The target is a tetratricopeptide (TPR) repeat protein from Armatimonas.

Target sequence: MADDVATRFQEAIQYRINGNYDAAVPLFKSVIAEQPNNADAYHELGLVFSFLVTDDCLPTLEYACKLAPHNLVYIMSYGKALAMFGEFERAKQMFQWVLKADPFNDDAQTQLDFLKDF

Starting binder: SPQARKEIKDVFLAADKFEKLLPDNPKAMSLVKEARALAKKAEAGGEDADEYLERAKHAIRLVFKILPYEN

Structure prediction before any mutation:
């Protein structure tokens, strides 16, 4: 197909990278409609929602983690979004999980250090 | 309420941490100043306190998103 889902997914990622979040959202949603178990697509859409600071951010990132529960990149993204929305105890739990799986993850340690007084 | 008091404390704490982290970033400092002012209005009480608190939390969310990652 000339307009296959893989090409559309890469186009959506390019919109996100370029900061064209409003253009990225419908493309990622279209990818998800065709591939409802594509964890990367939910993760990418969740990142877009985090930049837009919208209510759909947390449930979208949570679902990416549900589809790929050992993907530490998704867990880090979810933890950062939890902190952004004031869910500090849950955010700390996510970063602690990352450190348990990857004890040398400097990003997770930095995030925990920032959050320790919440 | 106890929840609202915790959230107000969290706004002030976040504002203090971002002020130390990003003191030379004008966007961050403007948002920090706004968040503090709104949290102070929420702390004072009155019928708009919940609205001020939600606006203060939103300003902090914008600092979390904009400044630790890029620019």
């Amino acid at each position: 197909m000339a307009d296959d889902v893989a090409t559309r997914f890469q186009e959506a990622i390019q919109y996100r990278i370029n900061g064209n979040y409003d253009a990225a959202v419908p493309l990622f949603k279209s990818v998800i409609a065709e591939q409802p178990n594509n964890a990367d697509a939910y993760h990418e859409l969740g990142l877009v929602f985090s930049f837009l600071v919208t209510d759909d951010c947390l449930p979208t990132l949570e679902y990416a983690c549900k589809l790929a529960p050992h993907n530490l990149v998704y867990i880090m993204s979810y933890g950062k979004a939890l902190a952004m929305f004031g869910e500090f105890e849950r955010a700390k739990q996510m970063f602690q999980w990352v450190l348990k799986a990857d004890p040398f993850n400097d990003d997770a340690q930095t995030q925990l250090d920032f959050l320790k007084d919440f | 309420s106890p929840q609202a008091r915790k959230e107000i404390k969290d706004v002030f704490l976040a504002a203090d941490k971002f002020e130390k982290l990003l003191p030379d970033n004008p966007k961050a400092m403007s948002l920090v100043k706004e968040a503090r002012a709104l949290a102070k209005k929420a702390e004072a009480g009155g019928e708009d306190a919940d609205e001020y608190l939600e606006r203060a939390k939103h300003a902090i969310r914008l600092v979390f998103k904009i400044l630790p990652y890029e620019n």

Every structure and outcome here is a computed prediction, and none has been measured.

## Variant 1: Asp10 to Val, Leu13 to Met

In the binder's first helix, Asp10 rests against the target's Phe88 and Phe118, and Leu13 against its Asp117 and Phe118. It would seem that mutating them to Val and Met leaves predicted affinity lower. No reliable binding arrangement emerges to explain the loss, and the starting binder remains the working design.

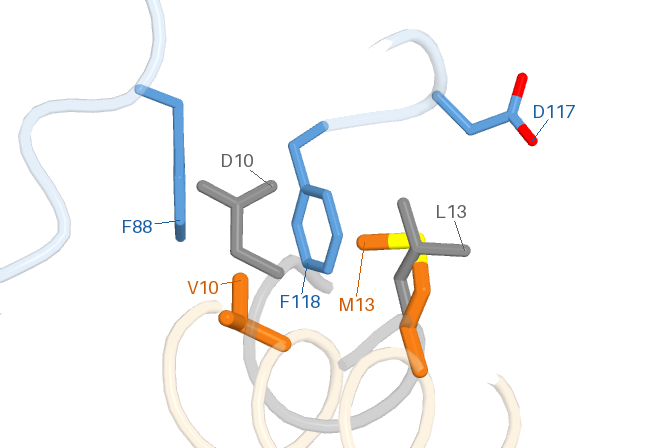
Asp10 to Val and Leu13 to Met, with old side chains gray, new ones orange, and target residues Phe88, Asp117 and Phe118 blue. The close-ups each come from a single predicted structure, whose polar contacts are dashed; the description keeps to bonds found in a majority of the models.

## Variant 2: Phe64 to Leu, Lys65 to Leu

In the binder's third helix, Phe64 meets the target's Ala83, Met84 and Phe114, while Lys65 meets its Phe51. Once both become Leu, binding is expected to decrease sharply relative to the working design, which stands. The complex is uncertain, but Leu may be too small to replace the aromatic ring.

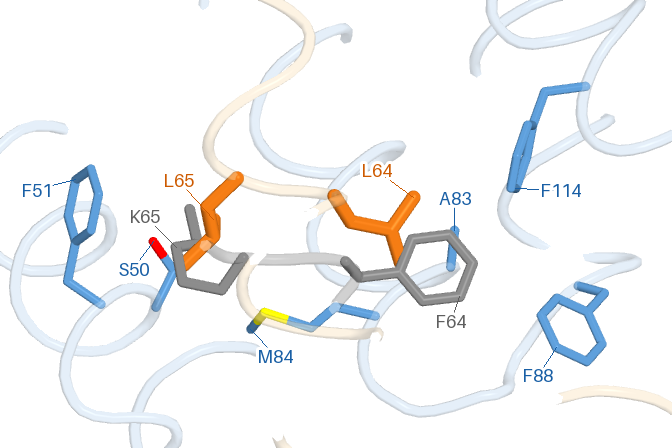
Phe64 to Leu and Lys65 to Leu, near target residues Phe51, Ala83, Met84 and Phe114.

## Variant 3: Asp10 to Ala

This mutation trims Asp10 where it meets the target's Phe88 and Phe118. With Ala there, the binder is predicted to bind less avidly, so Asp stays. No dependable contacts can be read, but this single mutation suggests that Asp contributes through its size or charge, despite its nonpolar neighbors.

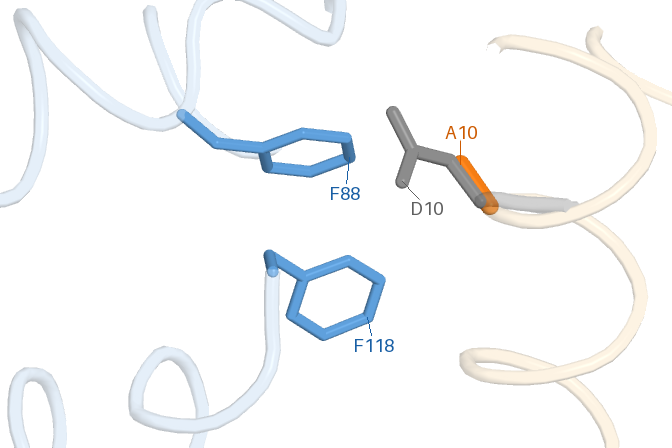
Asp10 to Ala, beside target residues Phe88 and Phe118.

## Variant 4: Leu13 to Val, Lys17 to His

Both binder residues touch the target's Asp117 and Phe118. Lys17 also forms a salt bridge with Asp117 and lies along target Phe114, hydrogen bonding to its backbone. Given Val and His, the modelled binder binds far less readily, and the pair is dropped. Its placement is unresolved, though His plausibly lacks the reach and steady positive charge for that bridge.

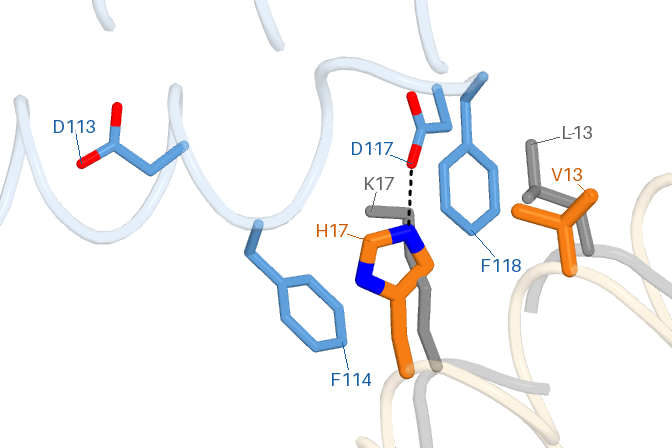
Leu13 to Val and Lys17 to His, with target residues Phe114, Asp117 and Phe118.

## Variant 5: Lys17 to Phe, Phe64 to Glu

Lys17 and Phe64 reach the target's Phe114 from different binder helices. The model suggests that replacing them with Phe and Glu leaves affinity much lower than before, so neither is kept. Without a trustworthy structure, chemistry offers two possible causes: Phe cannot form a salt bridge, and Glu brings charge to a hydrophobic patch.

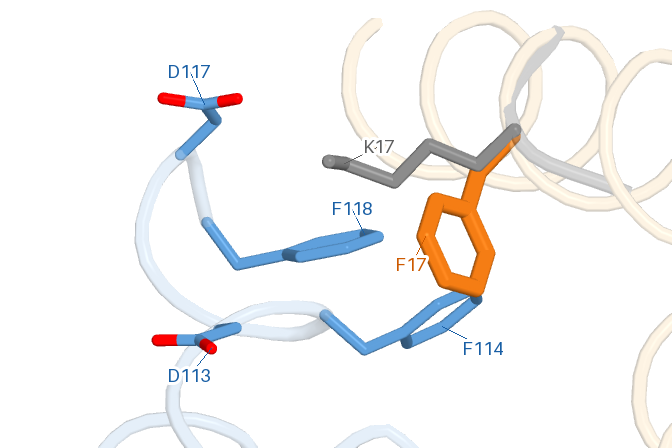
Lys17 to Phe, with the variant laid onto the earlier design's pose, near target residues Phe114, Asp117 and Phe118.

## Variant 6: Leu62 to Lys, Phe64 to Tyr

Binder Leu62 only grazes the target's Val53, whereas Phe64 sits against its Ala83, Met84 and Phe114. Following mutation to Lys and Tyr, predicted affinity decreases, and the working design is unchanged. The new contacts are unclear. Both mutations add polarity beside nonpolar groups, which may make burial more costly.

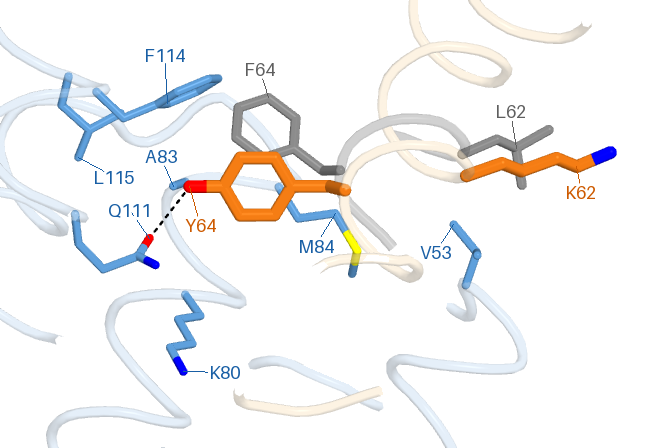
Leu62 to Lys and Phe64 to Tyr, among target residues Val53, Ala83, Met84 and Phe114.

## Variant 7: Lys17 to Tyr, Phe18 to Tyr

These binder neighbors both lean on the target's Phe114, and Lys17 pairs with its Asp117. It would seem that Tyr at both positions leaves computed affinity far lower, so the variant is set aside. No convincing complex forms in the model. Losing the positive charge is a likely cause, although the added hydroxyl at position 18 could contribute.

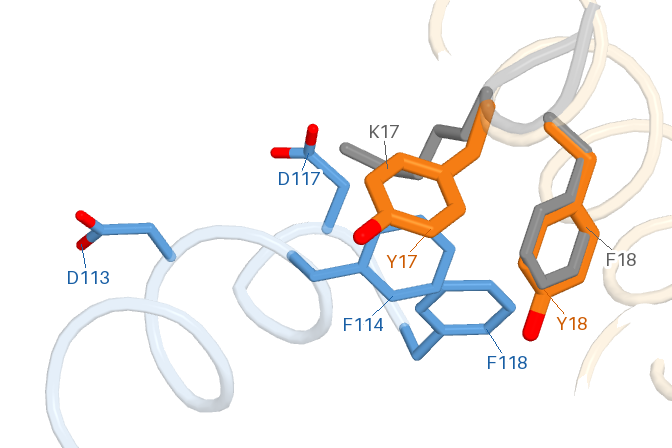
Lys17 to Tyr and Phe18 to Tyr, overlaid on the earlier design's pose, with target residues Phe114, Asp117 and Phe118.

## Variant 8: Lys17 to Ala, Phe64 to Leu

Both mutations shrink binder side chains that touch the target's Phe114. Once this variant is considered, binding is expected to fall steeply, and the working design stands. The geometry is uncertain, but Ala cannot supply the polar bonds of the Lys side chain, and Leu offers less surface than Phe. Either could account for the loss.

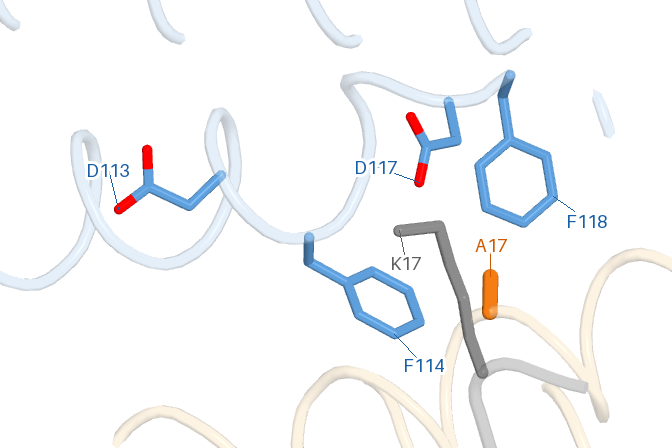
Lys17 to Ala, facing target residues Asp113, Phe114, Asp117 and Phe118.

## Variant 9: Asp10 to Phe, Ala14 to Ile

Binder Asp10 contacts the target's Phe88 and Phe118, and Ala14, a helical turn along, also meets Phe118. With Phe and Ile, the modelled binder may well bind less avidly, so neither is adopted. It finds no settled position on the target. Since replacing Asp10 alone is already unfavorable, this pair says little about position 14.

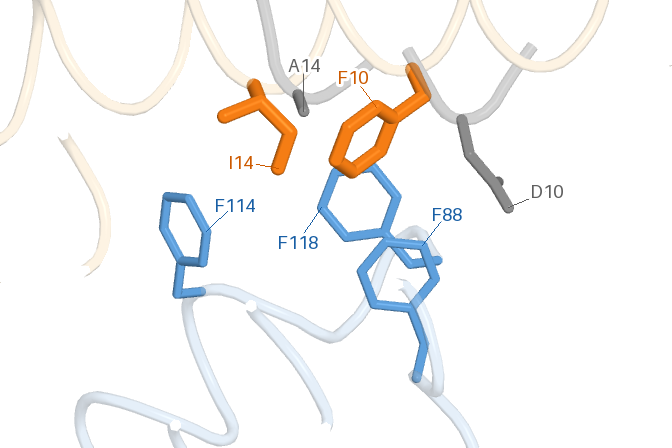
Asp10 to Phe and Ala14 to Ile, beside target residues Phe88, Phe114 and Phe118.

## Variant 10: Leu13 to Arg, Arg61 to Ile

Binder Leu13 touches the target's Asp117 and Phe118, while Arg61 stretches across its Val53, Met84 and Phe85. Carrying both mutations, the binder is predicted to bind far less readily, and they are discarded. No reliable structure shows why. A short, branched Ile may fail to span the surface that Arg covers, but the loss of Leu13 could matter too.

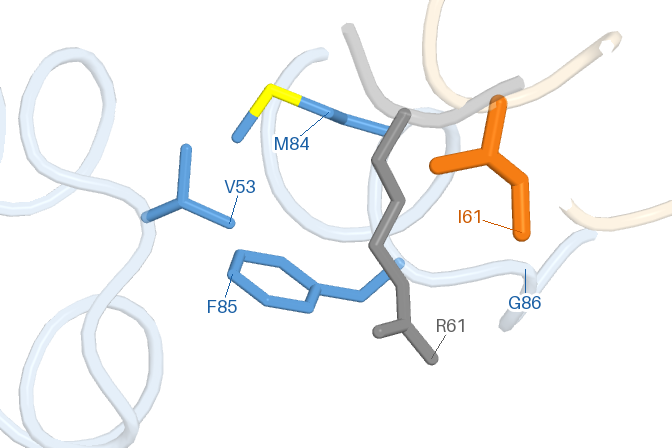
Arg61 to Ile, with target residues Val53, Met84, Phe85 and Gly86.

## Variant 11: Asp10 to Leu, Leu21 to Met

Binder Asp10 adjoins the target's Phe88 and Phe118, and Leu21 just brushes its Phe114. The model suggests that changing them to Leu and Met leaves affinity lower, so the working design stays. The interface is unresolved, though the result fits the earlier losses on replacing Asp10 with nonpolar residues.

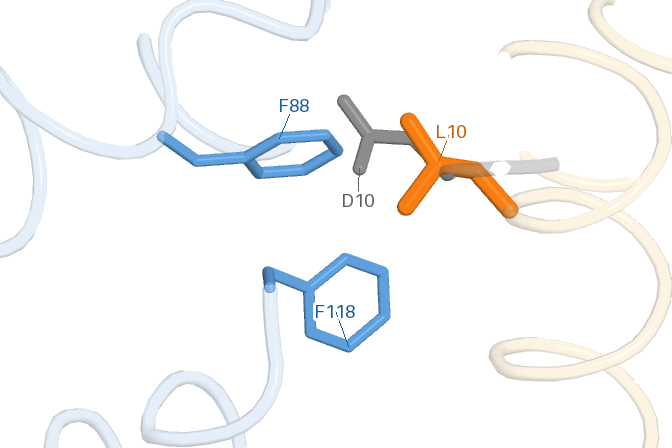
Asp10 to Leu, near target residues Phe88 and Phe118.

## Variant 12: Phe64 to Met

Here binder Phe64, seated on the target's Ala83, Met84 and Phe114, changes alone. Following mutation to Met, computed affinity decreases, and Phe is retained. The new contacts cannot be trusted. Met is hydrophobic but flexible, so the loss suggests that the rigid, flat shape of Phe matters.

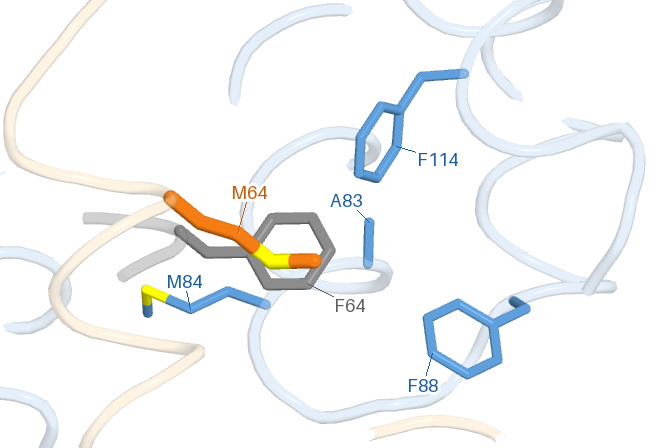
Phe64 to Met, among target residues Ala83, Met84, Phe88 and Phe114.

## Variant 13: Ala14 to Leu

The binder's small Ala14 reaches only the target's Phe118. It would seem that mutation to Leu leaves predicted affinity higher. Leu14 keeps that contact and extends to the target's Phe88 and Phe114, probably filling space among the aromatic rings and shielding them from water. This variant becomes the working design.

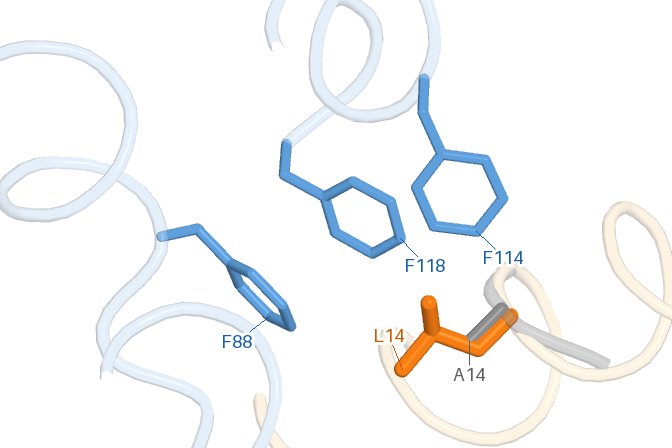
Ala14 to Leu, with target residues Phe88, Phe114 and Phe118.

## Variant 14: Lys6 to Phe, Asp10 to Trp

Binder Lys6 has no lasting contact with the target, while Asp10 meets its Phe88 and Phe118. Once they become Phe and Trp, binding is expected to decrease relative to the working design, which is kept.

Phe6 also fails to engage. Trp10 touches both target rings plus Gly86, and binder Arg61 gains a hydrogen bond to the backbone of target Met84, but binder Leu13 loses contact with target Asp117. The bulky Trp may shift the fit, although these contacts do not clearly explain the loss.

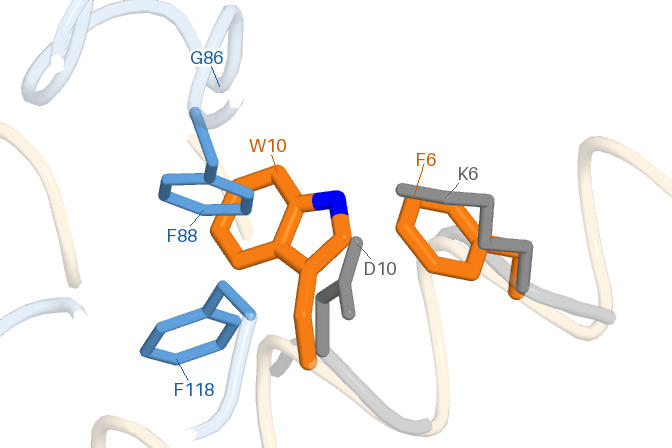
Lys6 to Phe and Asp10 to Trp, with target residues Gly86, Phe88 and Phe118.

## Variant 15: Lys65 to Ala, Tyr69 to Trp

In the working design, Lys65 hydrogen bonds to the target's Ser50 and lies against its Ser50, Phe51 and Met84. Binder Tyr69 only skims target Lys80. Given Ala and Trp, the binder is predicted to bind far more readily.

Ala65 makes only glancing contacts, while Trp69 settles against the target's Phe51, Lys80 and Ala81, its backbone hydrogen bonding to Lys80. Shortening residue 65 may make room for the larger ring, though neither mutation is tested alone. Both join Leu14 in the working design.

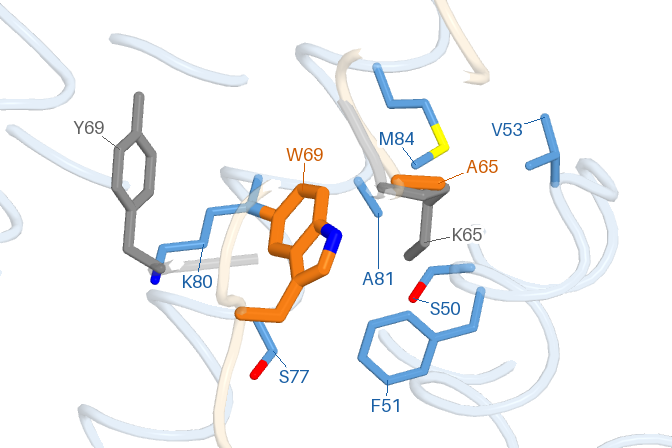
Lys65 to Ala and Tyr69 to Trp, with the old binder laid onto the new pose, near target residues Ser50, Phe51, Lys80 and Ala81.

## Variant 16: Asp10 to Ala, Phe64 to Ala

Binder Asp10 still meets the target's Phe88 and Phe118, and Phe64 its Ala83, Met84 and Phe114. With both cut to Ala, the modelled binder may well bind much less avidly, so the pair is rejected. Its placement becomes uncertain, suggesting that the gains elsewhere cannot make up for removing these side chains.

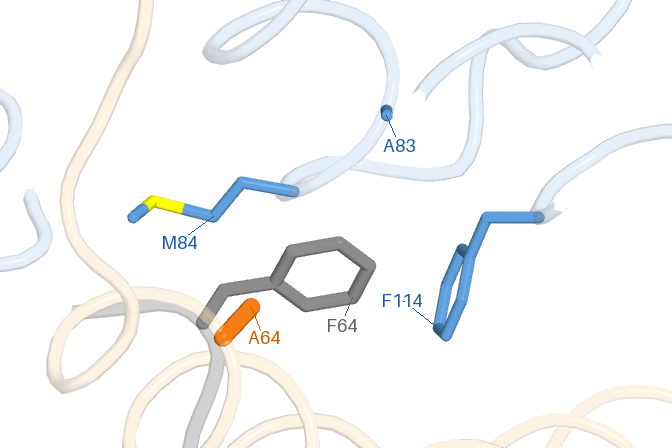
Phe64 to Ala, superimposed on the earlier design's pose, with target residues Ala83, Met84 and Phe114.

## Variant 17: Arg61 to Glu

This mutation reverses the charge of binder Arg61, which lies across the target's Val53, Met84 and Phe85. The model suggests that it leaves affinity lower, so Arg stays. Glu61 touches the same residues. Elsewhere, binder Trp69 gains contact with target Leu47, and binder Lys17 no longer nestles against target Asp117. The cause is not obvious, but the length or charge of Arg may help seat the binder.

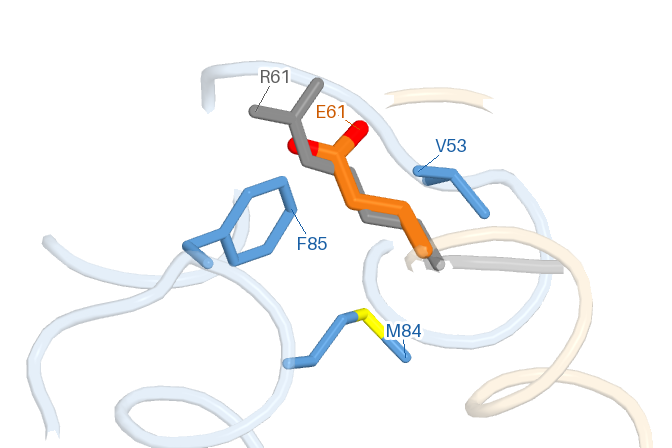
Arg61 to Glu, beside target residues Val53, Met84 and Phe85.

## Variant 18: Lys17 to Arg, Phe64 to Tyr

Both mutations are conservative. Binder Lys17 bonds with the target's Asp117 and Phe114 backbone, and Phe64 covers its Ala83, Met84 and Phe114. Following the pair, predicted affinity decreases greatly, and the working design stands.

Arg17 preserves the contacts of Lys, whereas Tyr64 loses target Phe114. A hydroxyl that fits this nonpolar patch poorly would agree with variant 6, but a cost from Arg cannot be excluded.

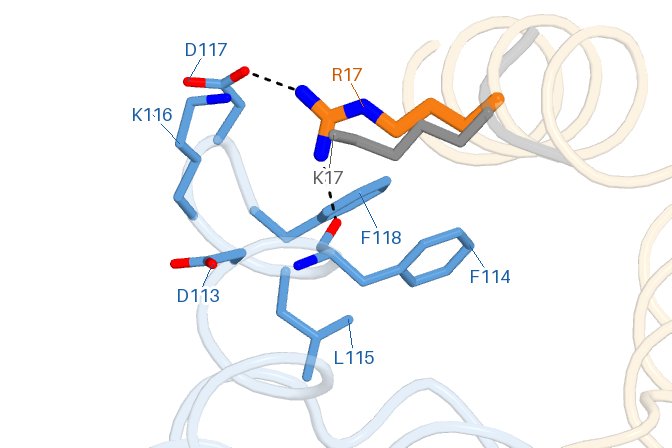
Lys17 to Arg, near target residues Phe114, Asp117 and Phe118.

## Variant 19: Pro68 to Tyr, Trp69 to Tyr

Binder Pro68 has no consistent target partner, while Trp69 engages the target's Phe51, Lys80 and Ala81. It would seem that Tyr at both positions leaves predicted affinity higher.

Tyr68 lies along target Lys80 and hydrogen bonds to target Gln111. Tyr69 gives up the backbone bond to Lys80 and rests on the target's Ser50 and Phe51. Together the rings probably cover this surface better than Trp alone, though their separate effects are unknown. Both are carried forward.

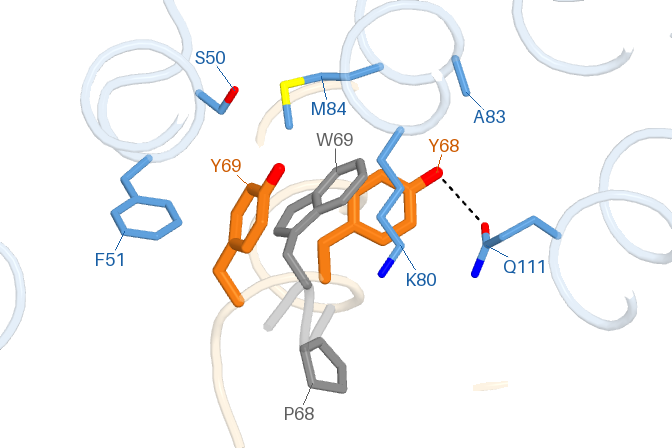
Pro68 to Tyr and Trp69 to Tyr, with the old binder laid onto the new pose, near target residues Ser50, Phe51, Lys80 and Gln111.

## What the predictions favor

Variant 19 is the best design overall and is predicted to bind far better than the starting binder. It carries Ala14 to Leu, Lys65 to Ala and Pro68 to Tyr, with position 69 back at its original Tyr.

Final binder: SPQARKEIKDVFLLADKFEKLLPDNPKAMSLVKEARALAKKAEAGGEDADEYLERAKHAIRLVFAILYYEN

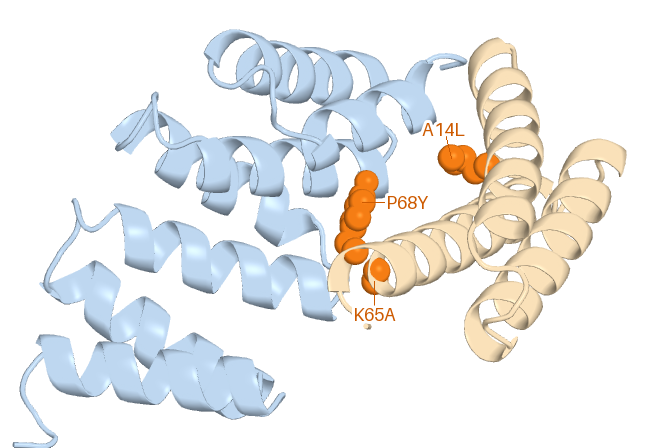
The whole final complex, with the target pale blue, the binder pale orange, and side chains that differ from the start as orange spheres.

On the binder's first helix, the predictions favor a hydrophobic Leu14 among the target's Phe88, Phe114 and Phe118, with Leu13, Phe18 and Leu21 making nonpolar contacts nearby. They also favor keeping Asp10 and a long, positive Lys17 that reaches the target's Asp117 and Phe114 backbone, although Lys17 is only ever mutated alongside another residue.

On the third helix, they favor the plain aromatic ring of Phe64 against the target's Ala83, Met84 and Phe114, and the long Arg61 across its Val53, Met84 and Phe85. Further along, the preferred combination is a small Ala65 with aromatic residues at 68 and 69, reaching the target's Ser50, Phe51, Lys80 and Gln111.

The predictions argue against nonpolar replacements for Asp10, a negative charge at position 61, and smaller, more flexible or more polar substitutes for Phe64. They favor leaving those contacts intact and adding bulk where a short side chain falls shy of the target.